User: How can a small helical binder cover an exposed hydrophobic patch while also satisfying the charged side chains and backbone groups around it? That is the problem at this site on an oomycete protein, the RecQ mediated genome instability protein 1 N-terminal domain-containing protein.

Target sequence: MSSRSQPKKLTLTRVKDLSPALSNKEINVKVIVLESNAKDEANASNNATLLVGDDSGCVSLVLPKTAALHVRLGDILQLAGTQLVLKSNRVYLWGGKVERVGEFLLLFKESANVSNITWVKDPTNPDVLIPGRNPAKRPKPQAAK

Starting minibinder, 63 residues: QLTEEELERRFEAEVREYLALYREQARAQGREPSPEEFRLYRRQVRRLLRRRYAREFERFRQQ

Modelled complex:
């Protein structure tokens, strides 16, 4: 009698929880494709940039163009082992094993683009990155004005 | 080659099909989508499906 263990379930990260703290970890996400430049004639790069999202937000995803050409707007992708990359103080996802698992049947939140957050060092704890573009967290200096 | 009316008809039919599938999926998971959730989904699938059809719609908007 054989005992066949089921593969363990992938632990998925929600888009809103992507931050530089995850740069050294394996990340798995389930997202819907919102935009892609893979088929744009102006894109001469070997890579394509997509916008992908789930019901918590959206984020930029970079793939080799050959992989991105097989992906259509509205496809639902499960990415296994994607990397969070911090470049120019912003994050994006790079690569991973792409599996198309459906289309259109996933809510998304396009208004919360995580790749638009600029990350800076916390002045009181330089080992920690915090969002730099949130004015409520960066009060103006108490001016002698 | 599709006429603009045929393209709109296919777009609307595809939207209705995804709305029905969304309802079926929620019920299979034991969920009842609220009217607000359903209106949100309808708006989102329509917007995204228009992006997928964008070339065909641009042809008619530029005439």
């Amino acid at each position: 009698m054989s005992s066949r263990s089921q593969p363990k379930k992938l632990t998925l990260t929600r888009v809103k929880d992507l931050s530089p703290a995850l740069s050294n970890k394996e990340i798995n996400v389930k997202v819907i494709v919102l935009e892609s430049n893979a088929k744009d004639e102006a894109n001469a790069s070997n890579n394509a940039t997509l916008l992908v999202g789930d019901d918590s937000g959206c984020v930029s995803l970079v793939l080799p163009k050959t992989a991105a050409l097989h992906v259509r707007l509205g496809d639902i992708l499960q990415l296994a082992g994607t990397q969070l990359v911090l470049k120019s103080n912003r994050v994006y996802l790079w690569g991973g094993k792409v599996e198309r698992v459906g289309e259109f049947l996933l809510l998304f939140k396009e208004s919360a683009n995580v790749s638009n957050i600029t990350w800076v060092k916390d002045p009181t704890n330089p080992d920690v990155l915090i969002p730099g573009r949130n004015p409520a967290k960066r009060p103006k200096p108490q001016a002698a004005k | 080659q599709l006429t603009e009316e045929e393209l709109e008809r296919r777009f609307e039919a595809e939207v209705r099909e995804y709305l029905a599938l969304y309802r079926e999926q929620a019920r299979a998971q034991g969920r009842e989508p609220s009217p607000e959730e359903f209106r949100l989904y309808r708006r989102q699938v329509r917007r995204l499906l228009r992006r997928r059809y964008a070339r065909e719609f641009e042809r008619f908007r530029q005439q």

Expert: The starting design lays two helices against the target loop bearing F104, L105, L107 and F108. Arginines on helix 2 reach the target's acidic D75, E103 and E110. All structures and outcomes here are computed predictions, with no experiment to confirm them.

User: What does L48G do, on the binder's helix 2?

Expert: It is predicted to weaken binding greatly. L48 nestles among target I32, L34, F104 and F108, and with glycine there the binder has no reliable placement. Removing the side chain probably empties a central hydrophobic pocket. The starting design remains the incumbent, meaning the best so far.

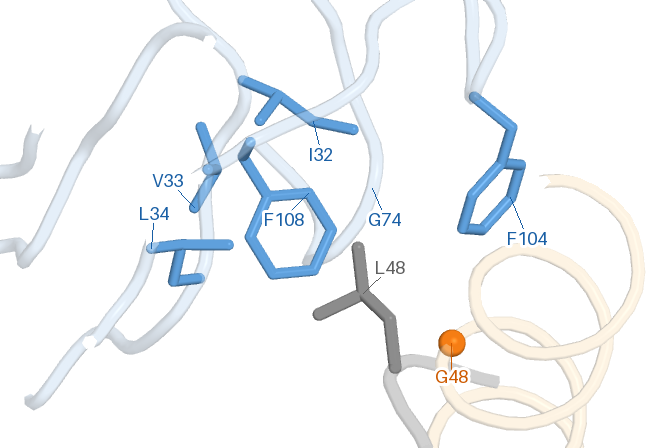
L48G beside target I32, L34, F104 and F108, with the old side chain gray, the new residue orange and target residues blue. Each close-up shows one of several predicted models, with close polar atoms joined by dashes; the text goes by what most predictions agree on, which may be fewer bonds.

User: And Q25I, on helix 1?

Expert: This mutant is a poorer predicted binder and is dropped. Q25 rests against target L105 and hydrogen-bonds to its backbone, whereas isoleucine only grazes it. The branched, nonpolar side chain cannot form that bond and seems to offer little packing in return.

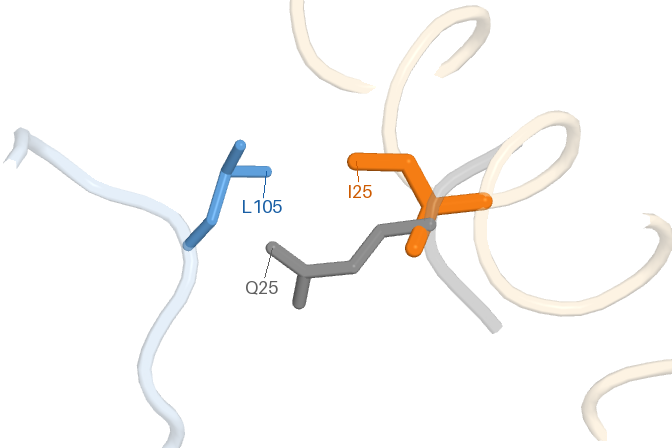
Q25I beside target L105.

User: What about Q25F together with Y41I and Q44L on helix 2?

Expert: The calculation strongly disfavors the set. In the incumbent, Q25, Y41 and Q44 hydrogen-bond to the target backbone at L105, F104 and F108, respectively. None of the new side chains can do so, but the mutant's position is uncertain and no single edit can be blamed.

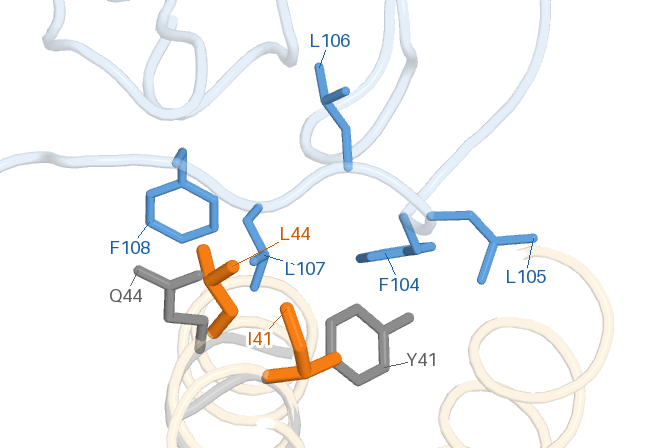
Q44L and Y41I laid onto the earlier design's pose, with target F104 through F108.

User: How do E37L, L40W and R52K fare, all on helix 2?

Expert: Predicted affinity decreases sharply, so the incumbent stays. Originally E37 skims target L107, L40 leans on it, and R52 forms salt bridges with target D75 and E103. The mutant yields no dependable complex. Lysine may fail to reproduce arginine's network, or tryptophan may be too bulky; the effects cannot be separated.

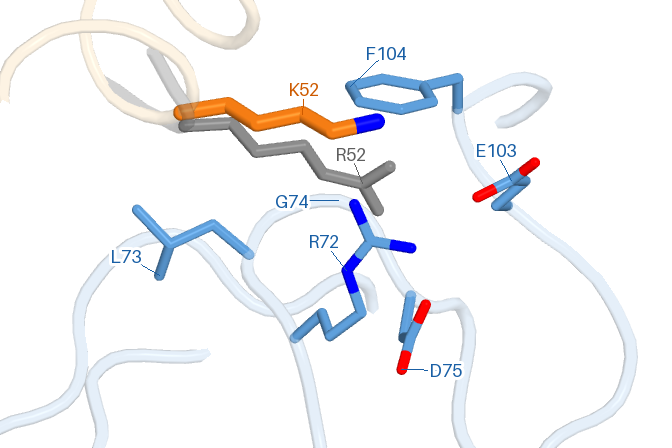
R52K laid onto the earlier design's pose, with target R72, L73, D75, E103 and F104.

User: What happens with Y18V on helix 1, plus Y41F and L49F on helix 2?

Expert: Predicted affinity is about the same, and the edits are not kept. The tyrosines' hydrogen bonds to target E103 and the F104 backbone disappear, as do Q25's bond to target L105 and L40's contact with target L107. Yet every edited position still touches target F104, which suggests that nonpolar contact can sustain this region.

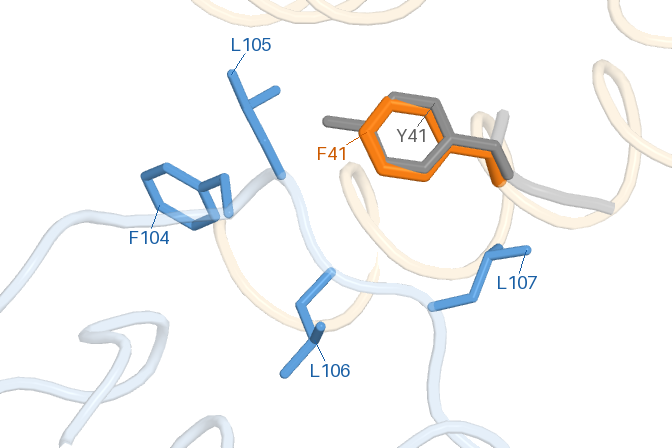
Y41F beside target F104, L105, L106 and L107.

User: And Y41G?

Expert: That edit is predicted to weaken binding and is discarded. The tyrosine ring spans target F104, L105 and L107, while glycine hardly reaches L107. Binder Q25 also loses its hold on target L105, so the ring may both cover the loop and help seat neighboring residues.

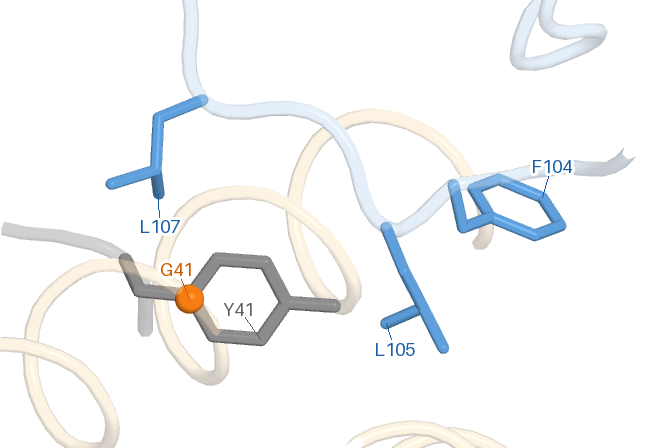
Y41G beside target F104, L105 and L107.

User: What does R47K do, further along helix 2?

Expert: It gives a better predicted binder, which becomes the incumbent. Arginine and lysine each form a salt bridge with target E110, and elsewhere Q25 loses its hydrogen bond to the target L105 backbone. These contacts do not explain the gain.

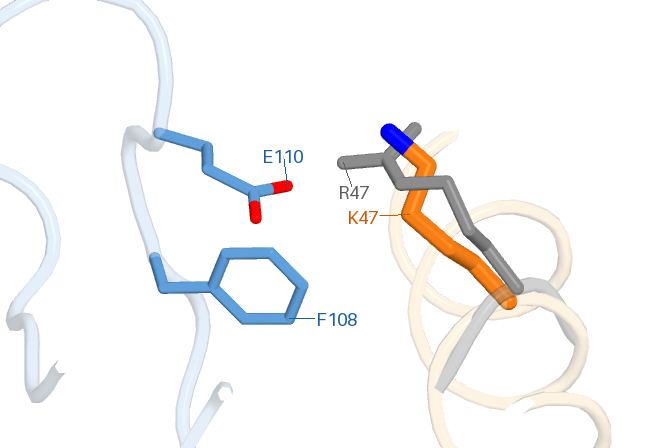
R47K beside target F108 and E110.

User: With K47 in place, how does L48V compare?

Expert: The calculation shows no real preference, so leucine stays. Valine keeps target F104 and F108 but trades I32 and L34 for L73, while binder L21 loses touch with target L105. Unlike glycine, a smaller aliphatic side chain apparently fills enough of the pocket.

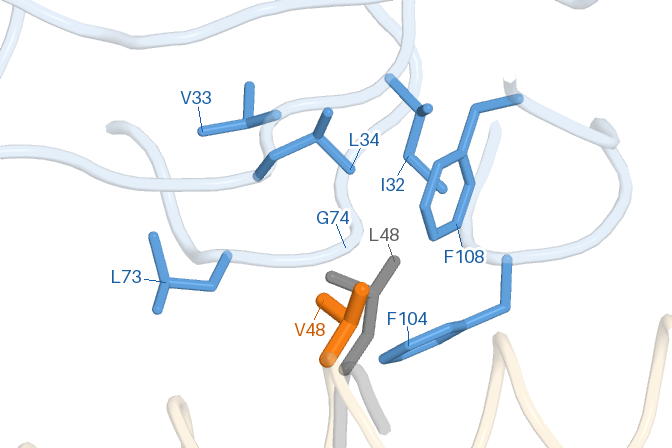
L48V among target I32, L34, L73, F104 and F108.

User: What about Y18F, E37F and Q44Y together?

Expert: This is a far poorer predicted binder, and it is set aside. In the incumbent, Y18 hydrogen-bonds to target E103, E37 brushes target L107, and Q44 bonds to the target F108 backbone. The mutant cannot be placed with confidence. A large ring may fit badly where glutamine meets the backbone, though that edit is not isolated.

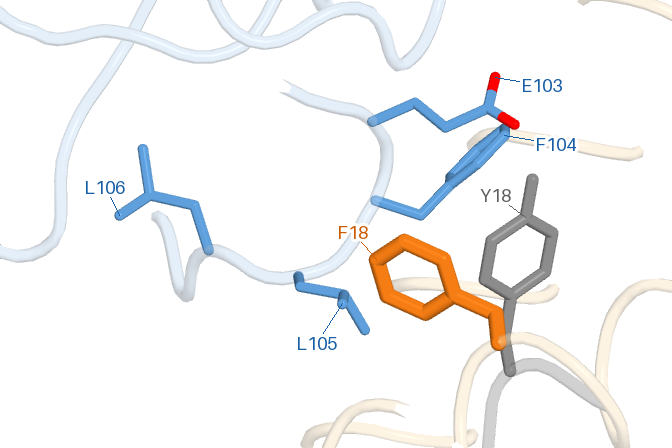
Y18F laid onto the earlier design's pose, with target E103 through L106.

User: How does L40Y fare?

Expert: Predicted affinity decreases, and L40 is retained. Tyrosine preserves leucine's contact with target L107 and adds a hydrogen bond to the target F108 backbone. The contacts leave the loss unexplained, and show that an added hydrogen bond need not improve a prediction.

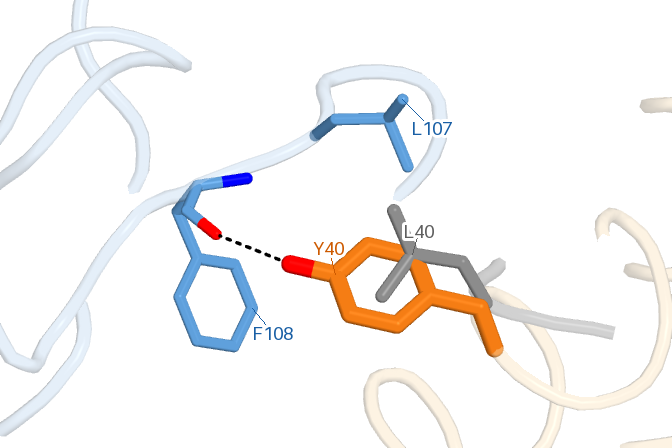
L40Y beside target L107 and F108.

User: And Q44L, L48M and R51K, along helix 2?

Expert: Together they are strongly disfavored by the calculation and go no further. Q44 normally bonds to the target F108 backbone, L48 fills the hydrophobic pocket, and R51 engages target E110 and the L34 backbone. No trustworthy arrangement emerges for the mutant. Disturbing the pocket and its flanking polar contacts at once may be too much.

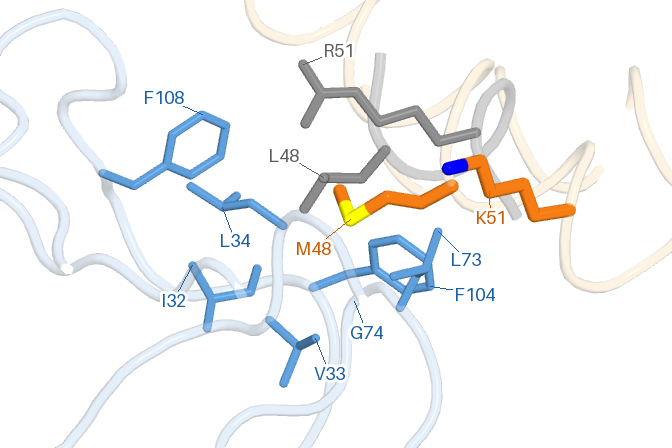
L48M and R51K with target I32, L34, L73, F104 and F108.

User: What does R52D do?

Expert: It is predicted to weaken binding severely, so arginine stays. Despite lying near the like-charged target R72, R52 pairs with target D75 and E103, bonds to the L73 backbone and lies against F104. Aspartate keeps only a contact with target L73. It is probably too short for that network and repelled by the acidic neighbors.

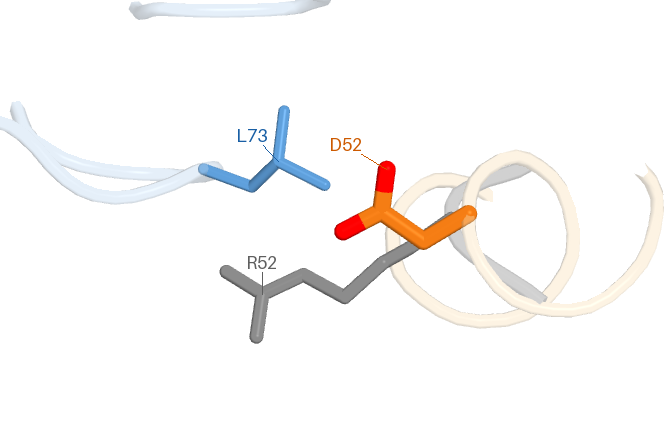
R52D beside target L73, with the old binder laid onto the new pose.

User: What about Y41F alone?

Expert: Predicted affinity increases, and F41 joins K47 in the incumbent. Phenylalanine gives up the hydrogen bond to the target F104 backbone but still covers target F104, L105 and L107, and binder Q25 regains its bond to the L105 backbone. Taken with the glycine result, this suggests that the ring is the useful part.

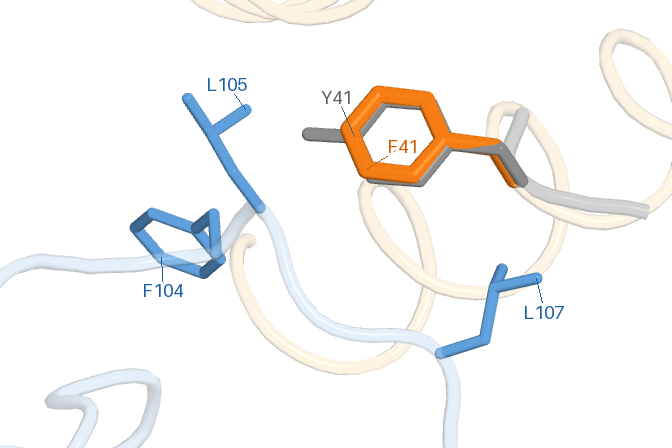
Y41F beside target F104, L105 and L107.

User: How about L21E on helix 1, with F41Y and R55K on helix 2?

Expert: The mutant is a much poorer predicted binder and is dropped. Positions 21 and 25 both lose target L105, and the restored Y41 misses target F104. K55 keeps arginine's salt bridge to target D40 but not its contacts with target S36 and L73. Placing a charge beside hydrophobic L105 plausibly hurts, although the set also reverses a favored edit.

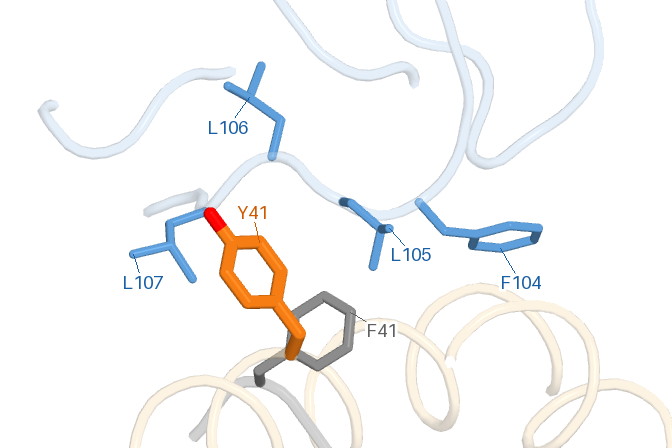
F41Y beside target F104, L105, L106 and L107.

User: What happens with A28G, on helix 1?

Expert: Predicted binding is essentially unchanged, so alanine stays. Neither residue makes a lasting contact with the target. Elsewhere, binder R55 loses target S36 and L73, and binder E56 loses its salt bridge to target R72, at no evident cost.

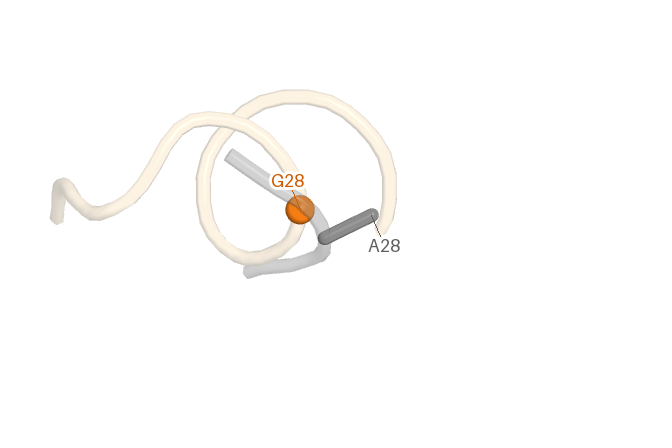
A28G, with no target residue close enough to be drawn.

User: And Y18F and R55K, with P33I in the binder's loop?

Expert: The calculation favors this combination, and all three edits enter the incumbent. F18 stays against target E103 and F104 without tyrosine's hydrogen bond. K55 holds target D40 and the S36 backbone but releases L73. Position 33 has no persistent target contact before or after, and Q25 loses its bond to the target backbone. The contacts do not account for the gain, and no edit can claim it alone.

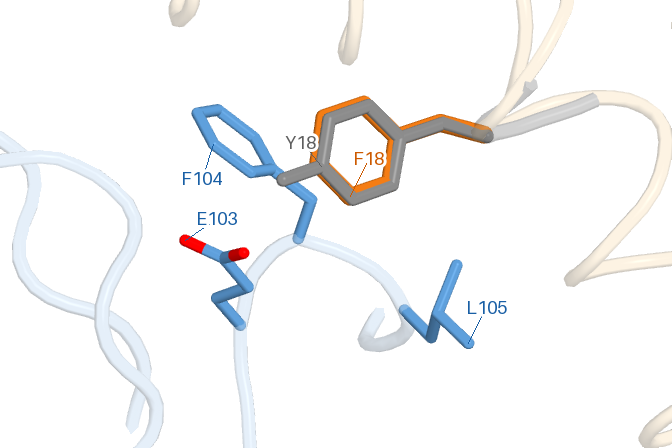
Y18F beside target E103, F104 and L105.

User: What does E56D do, on helix 2?

Expert: It lowers predicted affinity and is not kept. E56 forms a salt bridge with target R72, whereas the shorter aspartate finds no stable partner, and binder K55 loses its bond to target S36. Reach may matter, but similar contacts vanish harmlessly with A28G, so that explanation is incomplete.

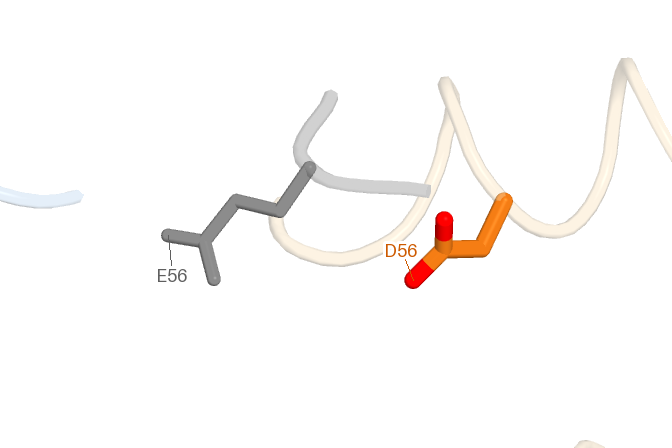
E56D with the old binder laid onto the new pose and no target residue close enough to be drawn.

User: Which design is best overall, and what does this target want from a binder?

Expert: The best carries Y18F, P33I, Y41F, R47K and R55K. It is a far better predicted binder than the start, with a confidently modelled interface.

Its sequence: QLTEEELERRFEAEVREFLALYREQARAQGREISPEEFRLFRRQVRKLLRRRYAKEFERFRQQ

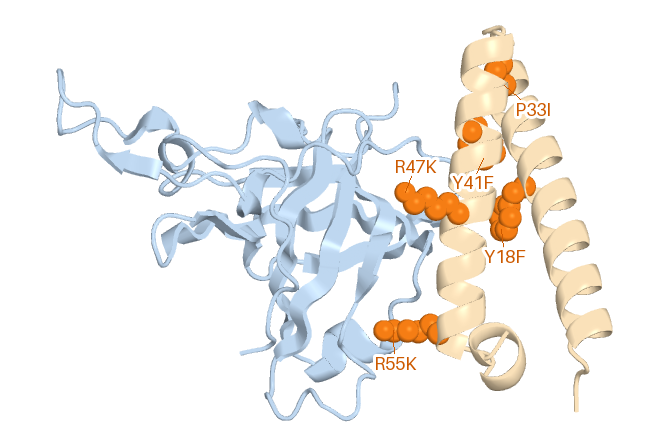
The final complex, with the target pale blue, the binder pale orange and side chains that differ from the start as orange spheres.

The predictions favor a hydrophobic center built around target F104. On the binder, that means phenylalanine at 41 and an aliphatic residue at 48, either leucine or valine, supported by F18, V45 and L49. Binder L21, Y22 and Q25 cover target L105, with glutamine preferred to isoleucine at 25. Against target L107, leucine is preferred to tyrosine at 40.

Around that center, they favor long polar side chains matched to the target's charges and backbone. These are arginine at 52 for target D75 and E103, lysine at 47 for target E110, and glutamate at 56 near target R72. The best design also keeps a positive charge at 55 for target D40, and Q44 and R51 for backbone hydrogen bonds, although these positions are changed only in combinations.

The predictions argue against glycine at 41 or 48 and aspartate at 52 or 56. More tentatively, since the evidence comes from combined edits, they also discourage a charge at 21 and a leucine or aromatic ring in place of Q44.